The starting design was a 118-residue nanobody set against a PH domain, listed under the guanine nucleotide-binding protein alpha-3 subunit of Dictyostelium discoideum. All structures and outcomes described here are a structural model's predictions, plausible but untested.

Target sequence: RETLRAYLSKKGHVVKNWKLRLFVLKPGSSYMEYFVDETKEQQHLPQGRVPLYGTRVMEYVYNSNNNPREFCLSVETENKNWIISTGSKAQQLEWIEAIKHAIE

Starting nanobody: QVQLVESGGGLVQPGGSLRLSCVDSRSISSSYYMNWYRQAPGKERELVAALDNYGNPLYADSVKGRFTISRDNAKNTVYLQMRDLKPEDTAVYYCNLLLVYGSGPSPWGQGTQVTVSS

Predicted structure:
Amino acid sequence: RETLRAYLSKKGHVVKNWKLRLFVLKPGSSYMEYFVDETKEQQHLPQGRVPLYGTRVMEYVYNSNNNPREFCLSVETENKNWIISTGSKAQQLEWIEAIKHAIE
Amino acid sequence: QVQLVESGGGLVQPGGSLRLSCVDSRSISSSYYMNWYRQAPGKERELVAALDNYGNPLYADSVKGRFTISRDNAKNTVYLQMRDLKPEDTAVYYCNLLLVYGSGPSPWGQGTQVTVSS
């Protein structure tokens, strides 16, 4: 399997707005990483990491009158949950399946 | 071998419009994101718009409803149509390709300057 890359929107943990991040899922990694951009990826300077052990991924319905988002997924870990918005249903399903495969 | 050339920038008044172009002389035959980025003075580069590998657009919240990304496959060209421009849109705009699968990114080009000033 090859590394999967996409810009996706994630809900911020400190400032609760949506942030675009480059998500990178490498084969055999115990983490999915996200970066501000490709330059930070090349520098190996992730903005954050999503652990893939003890983790669940699922479709997520995000309803907000102020900032609605379609095609969301959640990644739940012991101490932190990520809410991630994709650009389409097809992208949502692709990323859910890729993350599920990486968890296994 | 960088093959992406950005153009279409300029000086425009607030509320105005510009269309940026990014031309790739190589055939785009793989799954790529076709992305527009910008970098304002003293700030880090940020993604403003992307086309995913299914052809669907993704926008930063700051530009949603005002910017439109599109592609003309016959010309190997990706456009960023910018409307209702604001002073905060002032930046150098860059185009780049992101491989969805496999190896790493293309080098950055020189970009095209957009200045929104009254």

Residues are numbered sequentially along each chain, not by an antibody scheme.

The nanobody's CDR3 lay along the target's first strand. Its V100 and G102 made backbone-to-backbone hydrogen bonds with target R5 and T3, respectively, while its Y101 rested on target L4 and hydrogen-bonded to E94. Binder L98 packed against target R5, Y7, L22 and E38, and binder Y33, L47 and L58 also gathered around Y7. On either side, the nanobody's Y54 met the helix bearing target A90 and Q91, and its framework Y37 hydrogen-bonded to target E38.

Each trial mutated the reference, the best design up to that point, and was compared with it.

## Trial 1: V100L

V100L, in CDR3, gave a poorer predicted binder. Valine had paired its backbone with target R5, but with leucine the model found no reliable binding arrangement. Valine's branched beta carbon favors an extended backbone, which may have supported the pairing.

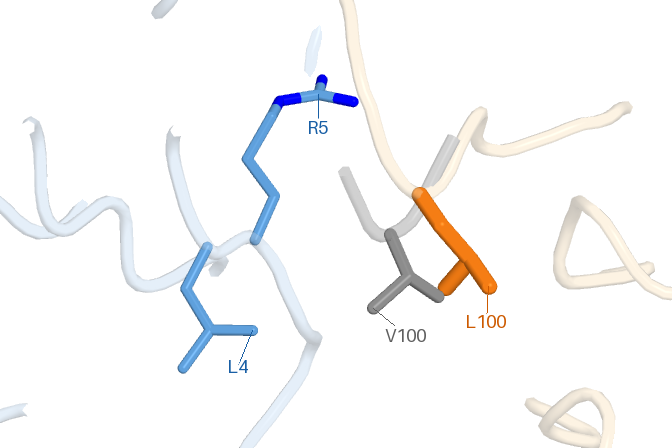
V100L near target L4 and R5, with the old side chain in gray, the new one in orange and target residues in blue. In every panel, a dashed line is a polar contact in that particular model; the text follows the consensus of the predictions, so the two can differ.

## Trial 2: V100Y

Placing tyrosine at the same position, V100Y, also made a poorer predicted binder. Again no dependable placement emerged. Like leucine, tyrosine is larger than valine and lacks its beta branch, so either bulk or backbone preference could have disturbed the bond to target R5. Valine stayed.

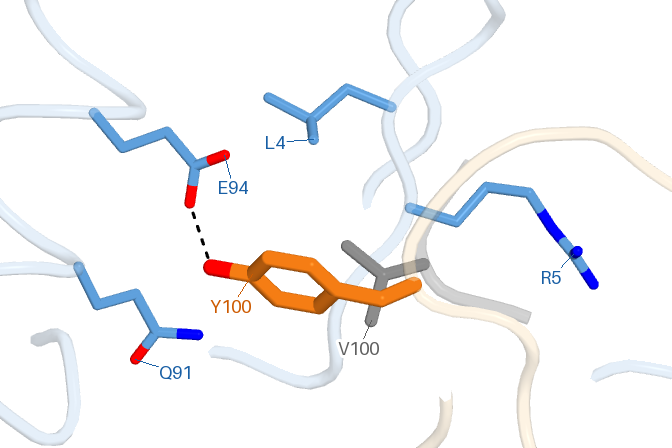
V100Y with target L4, R5, Q91 and E94.

## Trial 3: Y33M

The CDR1 mutation Y33M produced a far better predicted binder and became the reference. Tyrosine had packed on target A6 and Y7 and hydrogen-bonded to Q91, whereas methionine kept only the A6 contact. In CDR3, the backbone bond to target R5 from G102 gave way to one from L99. A slimmer, flexible side chain may have let the nanobody settle more comfortably against the strand, outweighing the lost hydrogen bond.

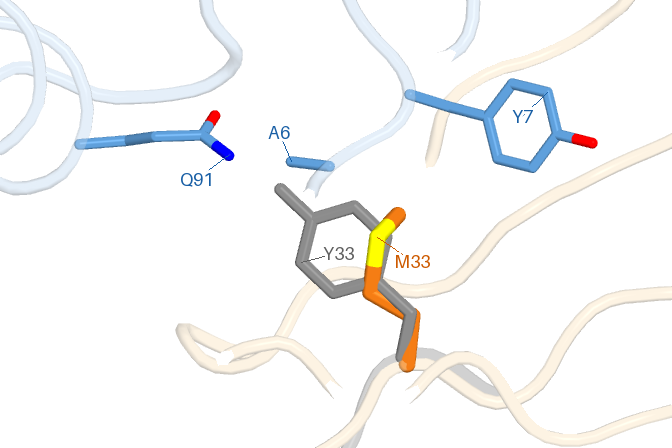
Y33M with target A6, Y7 and Q91.

## Trial 4: D52S

A better predicted binder came from D52S in CDR2, and it was carried forward. Aspartate had only grazed target G87 and Q91. Serine merely brushed Q91, while binder A50 gained packing on target Y7. The benefit probably came from removing bulk or a poorly compensated charge at the interface.

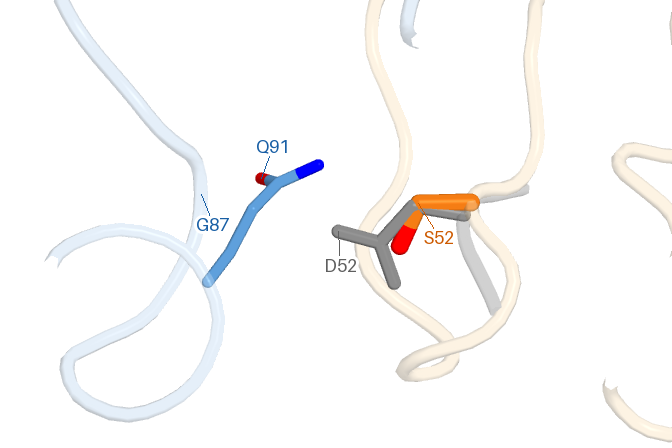
D52S with target G87 and Q91.

## Trial 5: L98K and L99G

Together, the CDR3 mutations L98K and L99G yielded a far poorer predicted binder, which the model could not place with confidence. L98 had packed against target R5, Y7, L22 and E38, while L99 had lightly touched R5. Lysine may have put a charge into a partly hydrophobic patch, and glycine may have loosened the loop, but their effects could not be separated.

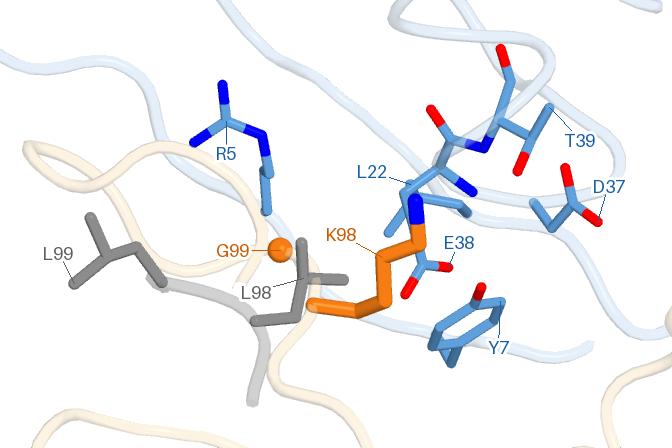
L98K and L99G, with the variant laid onto the earlier design's pose, beside target R5, Y7, L22, D37, E38 and T39.

## Trial 6: Y101R

With Y101R in CDR3, the design was an equivalent predicted binder, and tyrosine was retained. Arginine preserved the packing on target L4 and replaced the hydrogen bond to E94 with a salt bridge. Elsewhere, binder Y37 moved its bond to the backbone of target E38, and binder N96 also bonded to E38. Both tyrosine and arginine offer a nonpolar stretch ending in a hydrogen-bond donor, which may explain the even exchange.

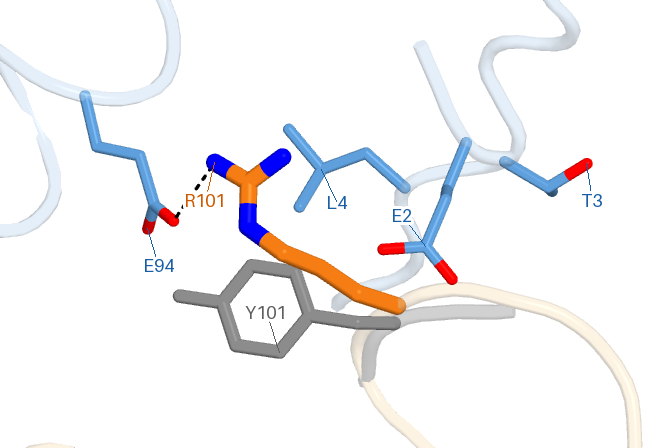
Y101R with target E2, T3, L4 and E94.

## Trial 7: N35Y and V100Q

Combining N35Y in CDR1 with V100Q in CDR3 made a much poorer predicted binder. Where asparagine had scarcely reached target Y7 and E38, tyrosine packed on both and hydrogen-bonded to E38. However, the nanobody shifted, its Y37 lost hold of E38, and Q100 lacked valine's backbone bond to target R5. New contacts, including a salt bridge from binder R45 to target D37, did not compensate. The result fitted the earlier sensitivity of position 100, although the bulky Y35 could also have been responsible.

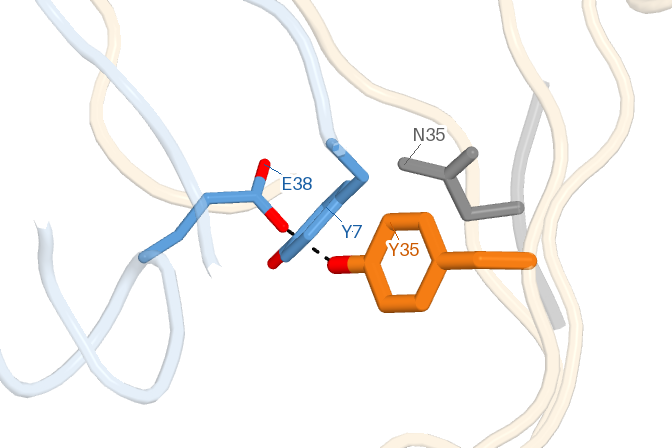
N35Y with target Y7 and E38.

## Trial 8: S30R

S30R, in CDR1, gave a better predicted binder and joined the reference. Neither serine nor arginine made a persistent target contact, and binder A50 lost its packing on target Y7, so the contacts did not explain the gain. Longer-range attraction to acidic target residues was one possibility.

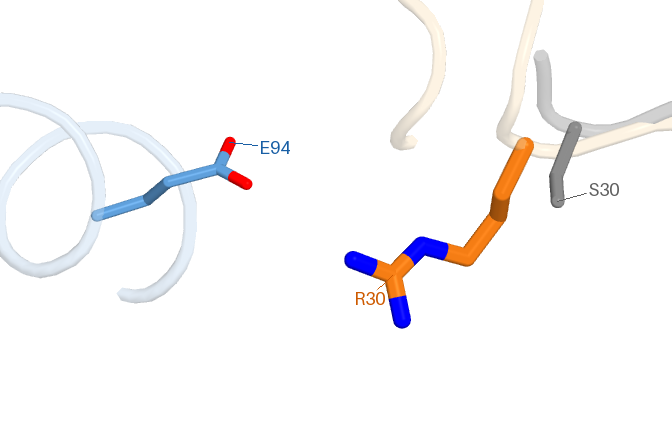
S30R with target E94.

## Trial 9: R30K and L98F

Pairing R30K in CDR1 with L98F in CDR3 left a comparable predicted binder, and neither was adopted. Lysine kept the positive charge and, like arginine, stayed off the target. Phenylalanine retained leucine's contacts with target R5, L22 and E38 and extended to A6 and Y7. Binder Y101 and G102 gained contact with target E2, but binder M33 lost A6. The patch appeared to accept a larger hydrophobic group, with no net benefit in this pairing.

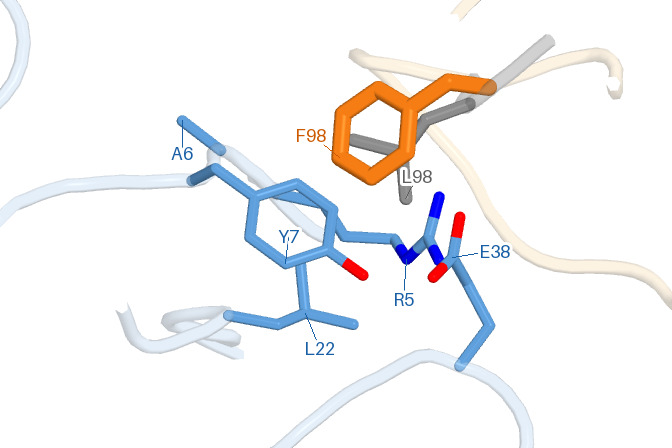
L98F with target R5, A6, Y7, L22 and E38.

## Trial 10: N56H

The CDR2 variant N56H was neither a better nor a poorer predicted binder, so the reference stood. Histidine still packed on target G87 but gave up asparagine's hydrogen bond to its backbone. Meanwhile, binder Y37 switched its hydrogen bond from target E38 to Y7, and binder A50 regained Y7. These small losses and gains may have cancelled.

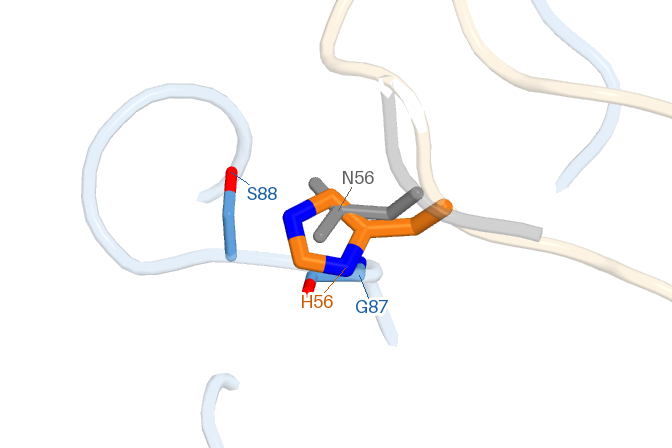
N56H with target G87 and S88.

## Trial 11: N56D and S103Y

N56D in CDR2 and S103Y in CDR3 together made a better predicted binder, and both were kept. D56 packed on target G87 and S88, exchanging the bond to the G87 backbone for one to S88. S103 had made no lasting contact, but Y103 lay against target T3, R5 and E41 and hydrogen-bonded to E41. Binder L98 also recovered packing on target Y7, and G102 its backbone bond to R5. Aspartate is a good hydrogen-bond acceptor, and tyrosine adds reach and surface, so either mutation or both could have helped.

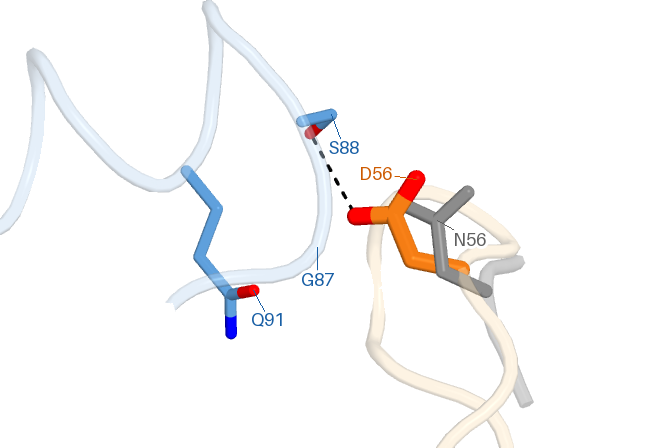
N56D with target G87, S88 and Q91.

## Trial 12: L97R

After L97R in CDR3, the design remained a similar predicted binder, and the mutation was dropped. Neither side chain engaged the target steadily, which probably explained why so large a chemical change mattered so little.

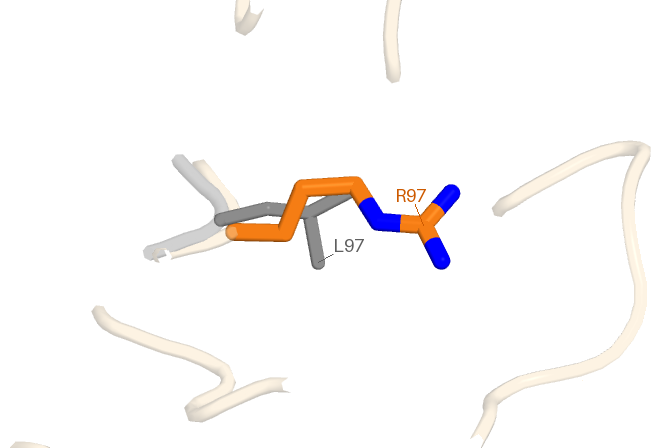
L97R, with no target residue close enough to be drawn.

## Trial 13: L58I

L58I in CDR2 gave a predicted binder on a par with the reference, which kept leucine. Leucine had packed on target Y7, L8 and L20, while isoleucine only skimmed Y7, S9 and L20. The looser fit had no evident cost, suggesting some latitude in hydrophobic shape here.

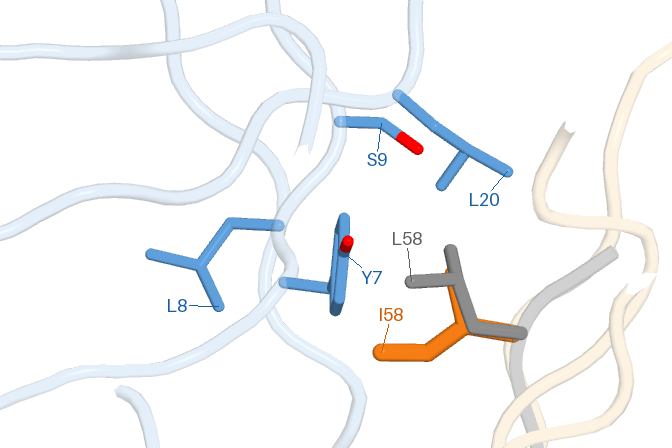
L58I with target Y7, L8, S9 and L20.

## Trial 14: S52Q

A far poorer predicted binder resulted from S52Q in CDR2. Glutamine formed a hydrogen bond to target Q91, which serine had only brushed. Yet binder M33 lost its packing on target Y7, and binder D56 lost both its G87 packing and its S88 hydrogen bond. The longer side chain apparently made its own bond at its neighbors' expense.

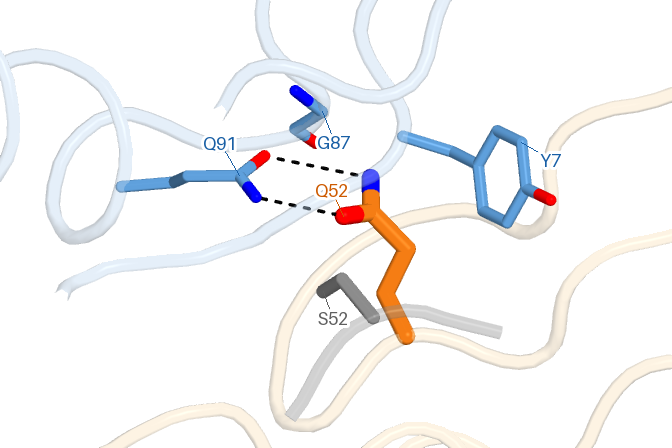
S52Q with target Y7, G87 and Q91.

## Trial 15: S52M

Methionine at that position, S52M, made a poorer predicted binder than the serine reference. It touched target Q91 just as faintly. Binder Y54 moved onto target S88, losing its packing on Q91 and E94 and its hydrogen bond to E94, and new contacts from binder D56 and Y101 did not make up the difference. Serine had now outperformed charged, polar and hydrophobic alternatives, all larger, which pointed to limited space.

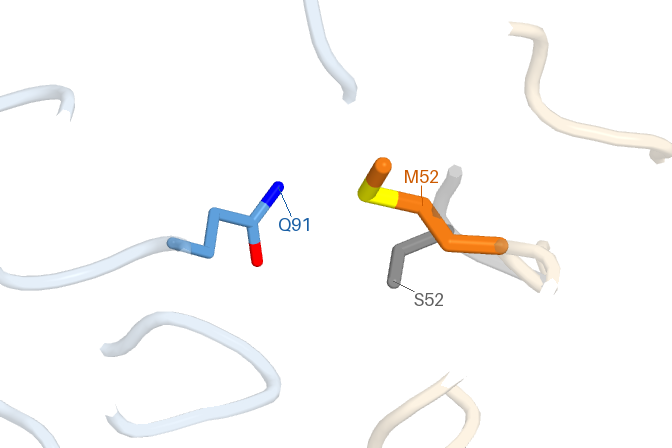
S52M with target Q91.

## Trial 16: L99K

The CDR3 mutation L99K left an essentially unchanged predicted binder and was not retained. Both residues hydrogen-bonded to target R5 through their backbone, an interaction that seemed indifferent to this side-chain exchange.

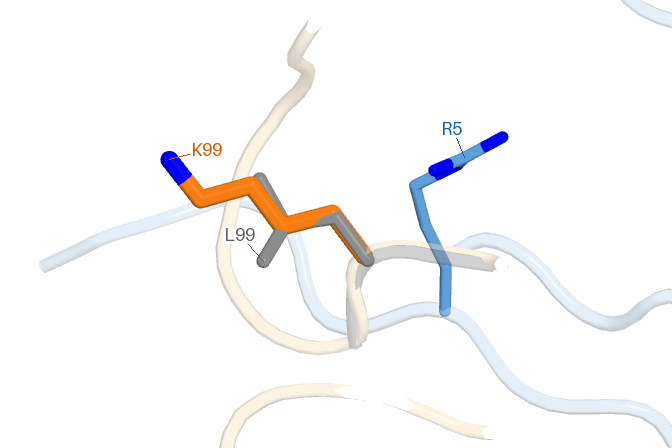
L99K with target R5.

## Trial 17: Y54R and Y101Q

With Y54R in CDR2 and Y101Q in CDR3, the design was a much poorer predicted binder. Both tyrosines had packed on target E94 and hydrogen-bonded to it. R54 formed a salt bridge with E94 and kept target A90 but lost Q91, while Q101 held only target L4. Binder Y103 also let go of target E41, and gains around Y7 and E38 did not offset the losses. Removing both rings from around E94 may have been costly, but neither mutation was tested alone.

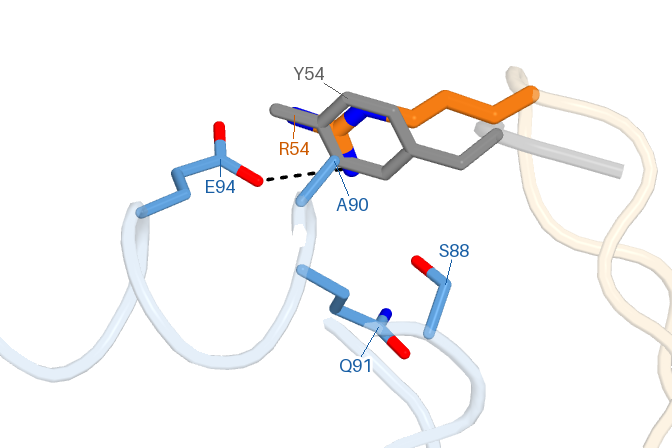
Y54R with target S88, A90, Q91 and E94.

## Trial 18: L99I and G102R

Introducing L99I and G102R into CDR3 led to a far poorer predicted binder that sat differently on the target. I99 lost the backbone bond to target R5. R102 made salt bridges with target E2 and E94 in place of glycine's backbone bonds to T3 and R5. Glycine's small size and flexibility may have been needed for that pairing, although isoleucine could have disturbed it too.

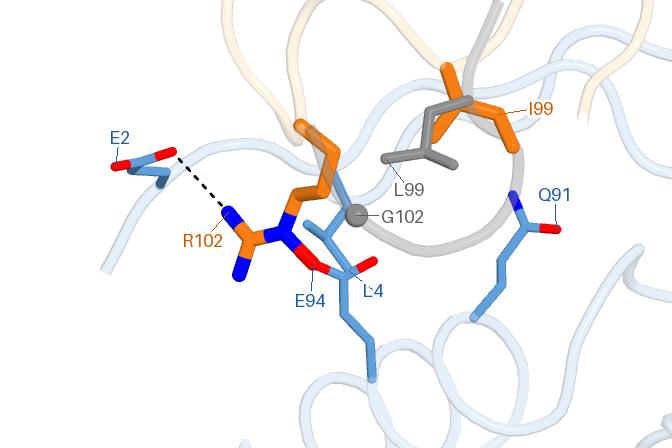
G102R and L99I, with the old binder laid onto the new pose, beside target E2, L4, Q91 and E94.

## The final design

The best design was the reference from trial 11, carrying S30R, Y33M, D52S, N56D and S103Y. It was a far better predicted binder than the start, and its interface was modelled with confidence.

Final nanobody: QVQLVESGGGLVQPGGSLRLSCVDSRSISRSYMMNWYRQAPGKERELVAALSNYGDPLYADSVKGRFTISRDNAKNTVYLQMRDLKPEDTAVYYCNLLLVYGYGPSPWGQGTQVTVSS

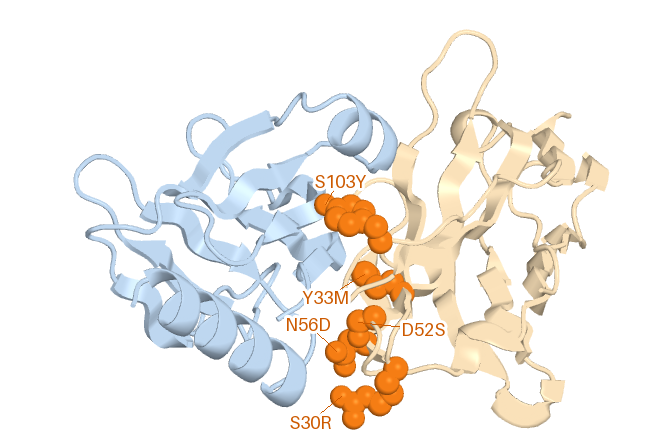
The whole final complex, with the target in pale blue, the binder in pale orange and side chains that differ from the start as orange spheres.

## What the predictions favored

The predictions favored a CDR3 whose backbone bonded to target T3 and R5 through binder positions 99, 100 and 102. Valine was preferred at 100 and glycine was the safer choice at 102, while 99 accepted leucine or lysine. Around target A6, Y7, L20 and L22, the favored binder residues were hydrophobic: methionine at 33, leucine or isoleucine at 58, and leucine or possibly phenylalanine at 98, supported by framework L47.

Target glutamates were met by binder tyrosines, with Y37 at E38, Y103 at E41, and Y54 and Y101 at E94; arginine could substitute at 101. Binder position 52 did best with a small serine. Aspartate at 56, facing target S88, helped as a pair with Y103, and arginine at 30 helped without a clear contact.

The changes to avoid were larger side chains at binder positions 52 and 100, mutations that disrupted the CDR3 backbone pairing, and replacing both tyrosines beside target E94. A new hydrogen bond or salt bridge did not improve predicted binding when it displaced the contacts that held the nanobody in position.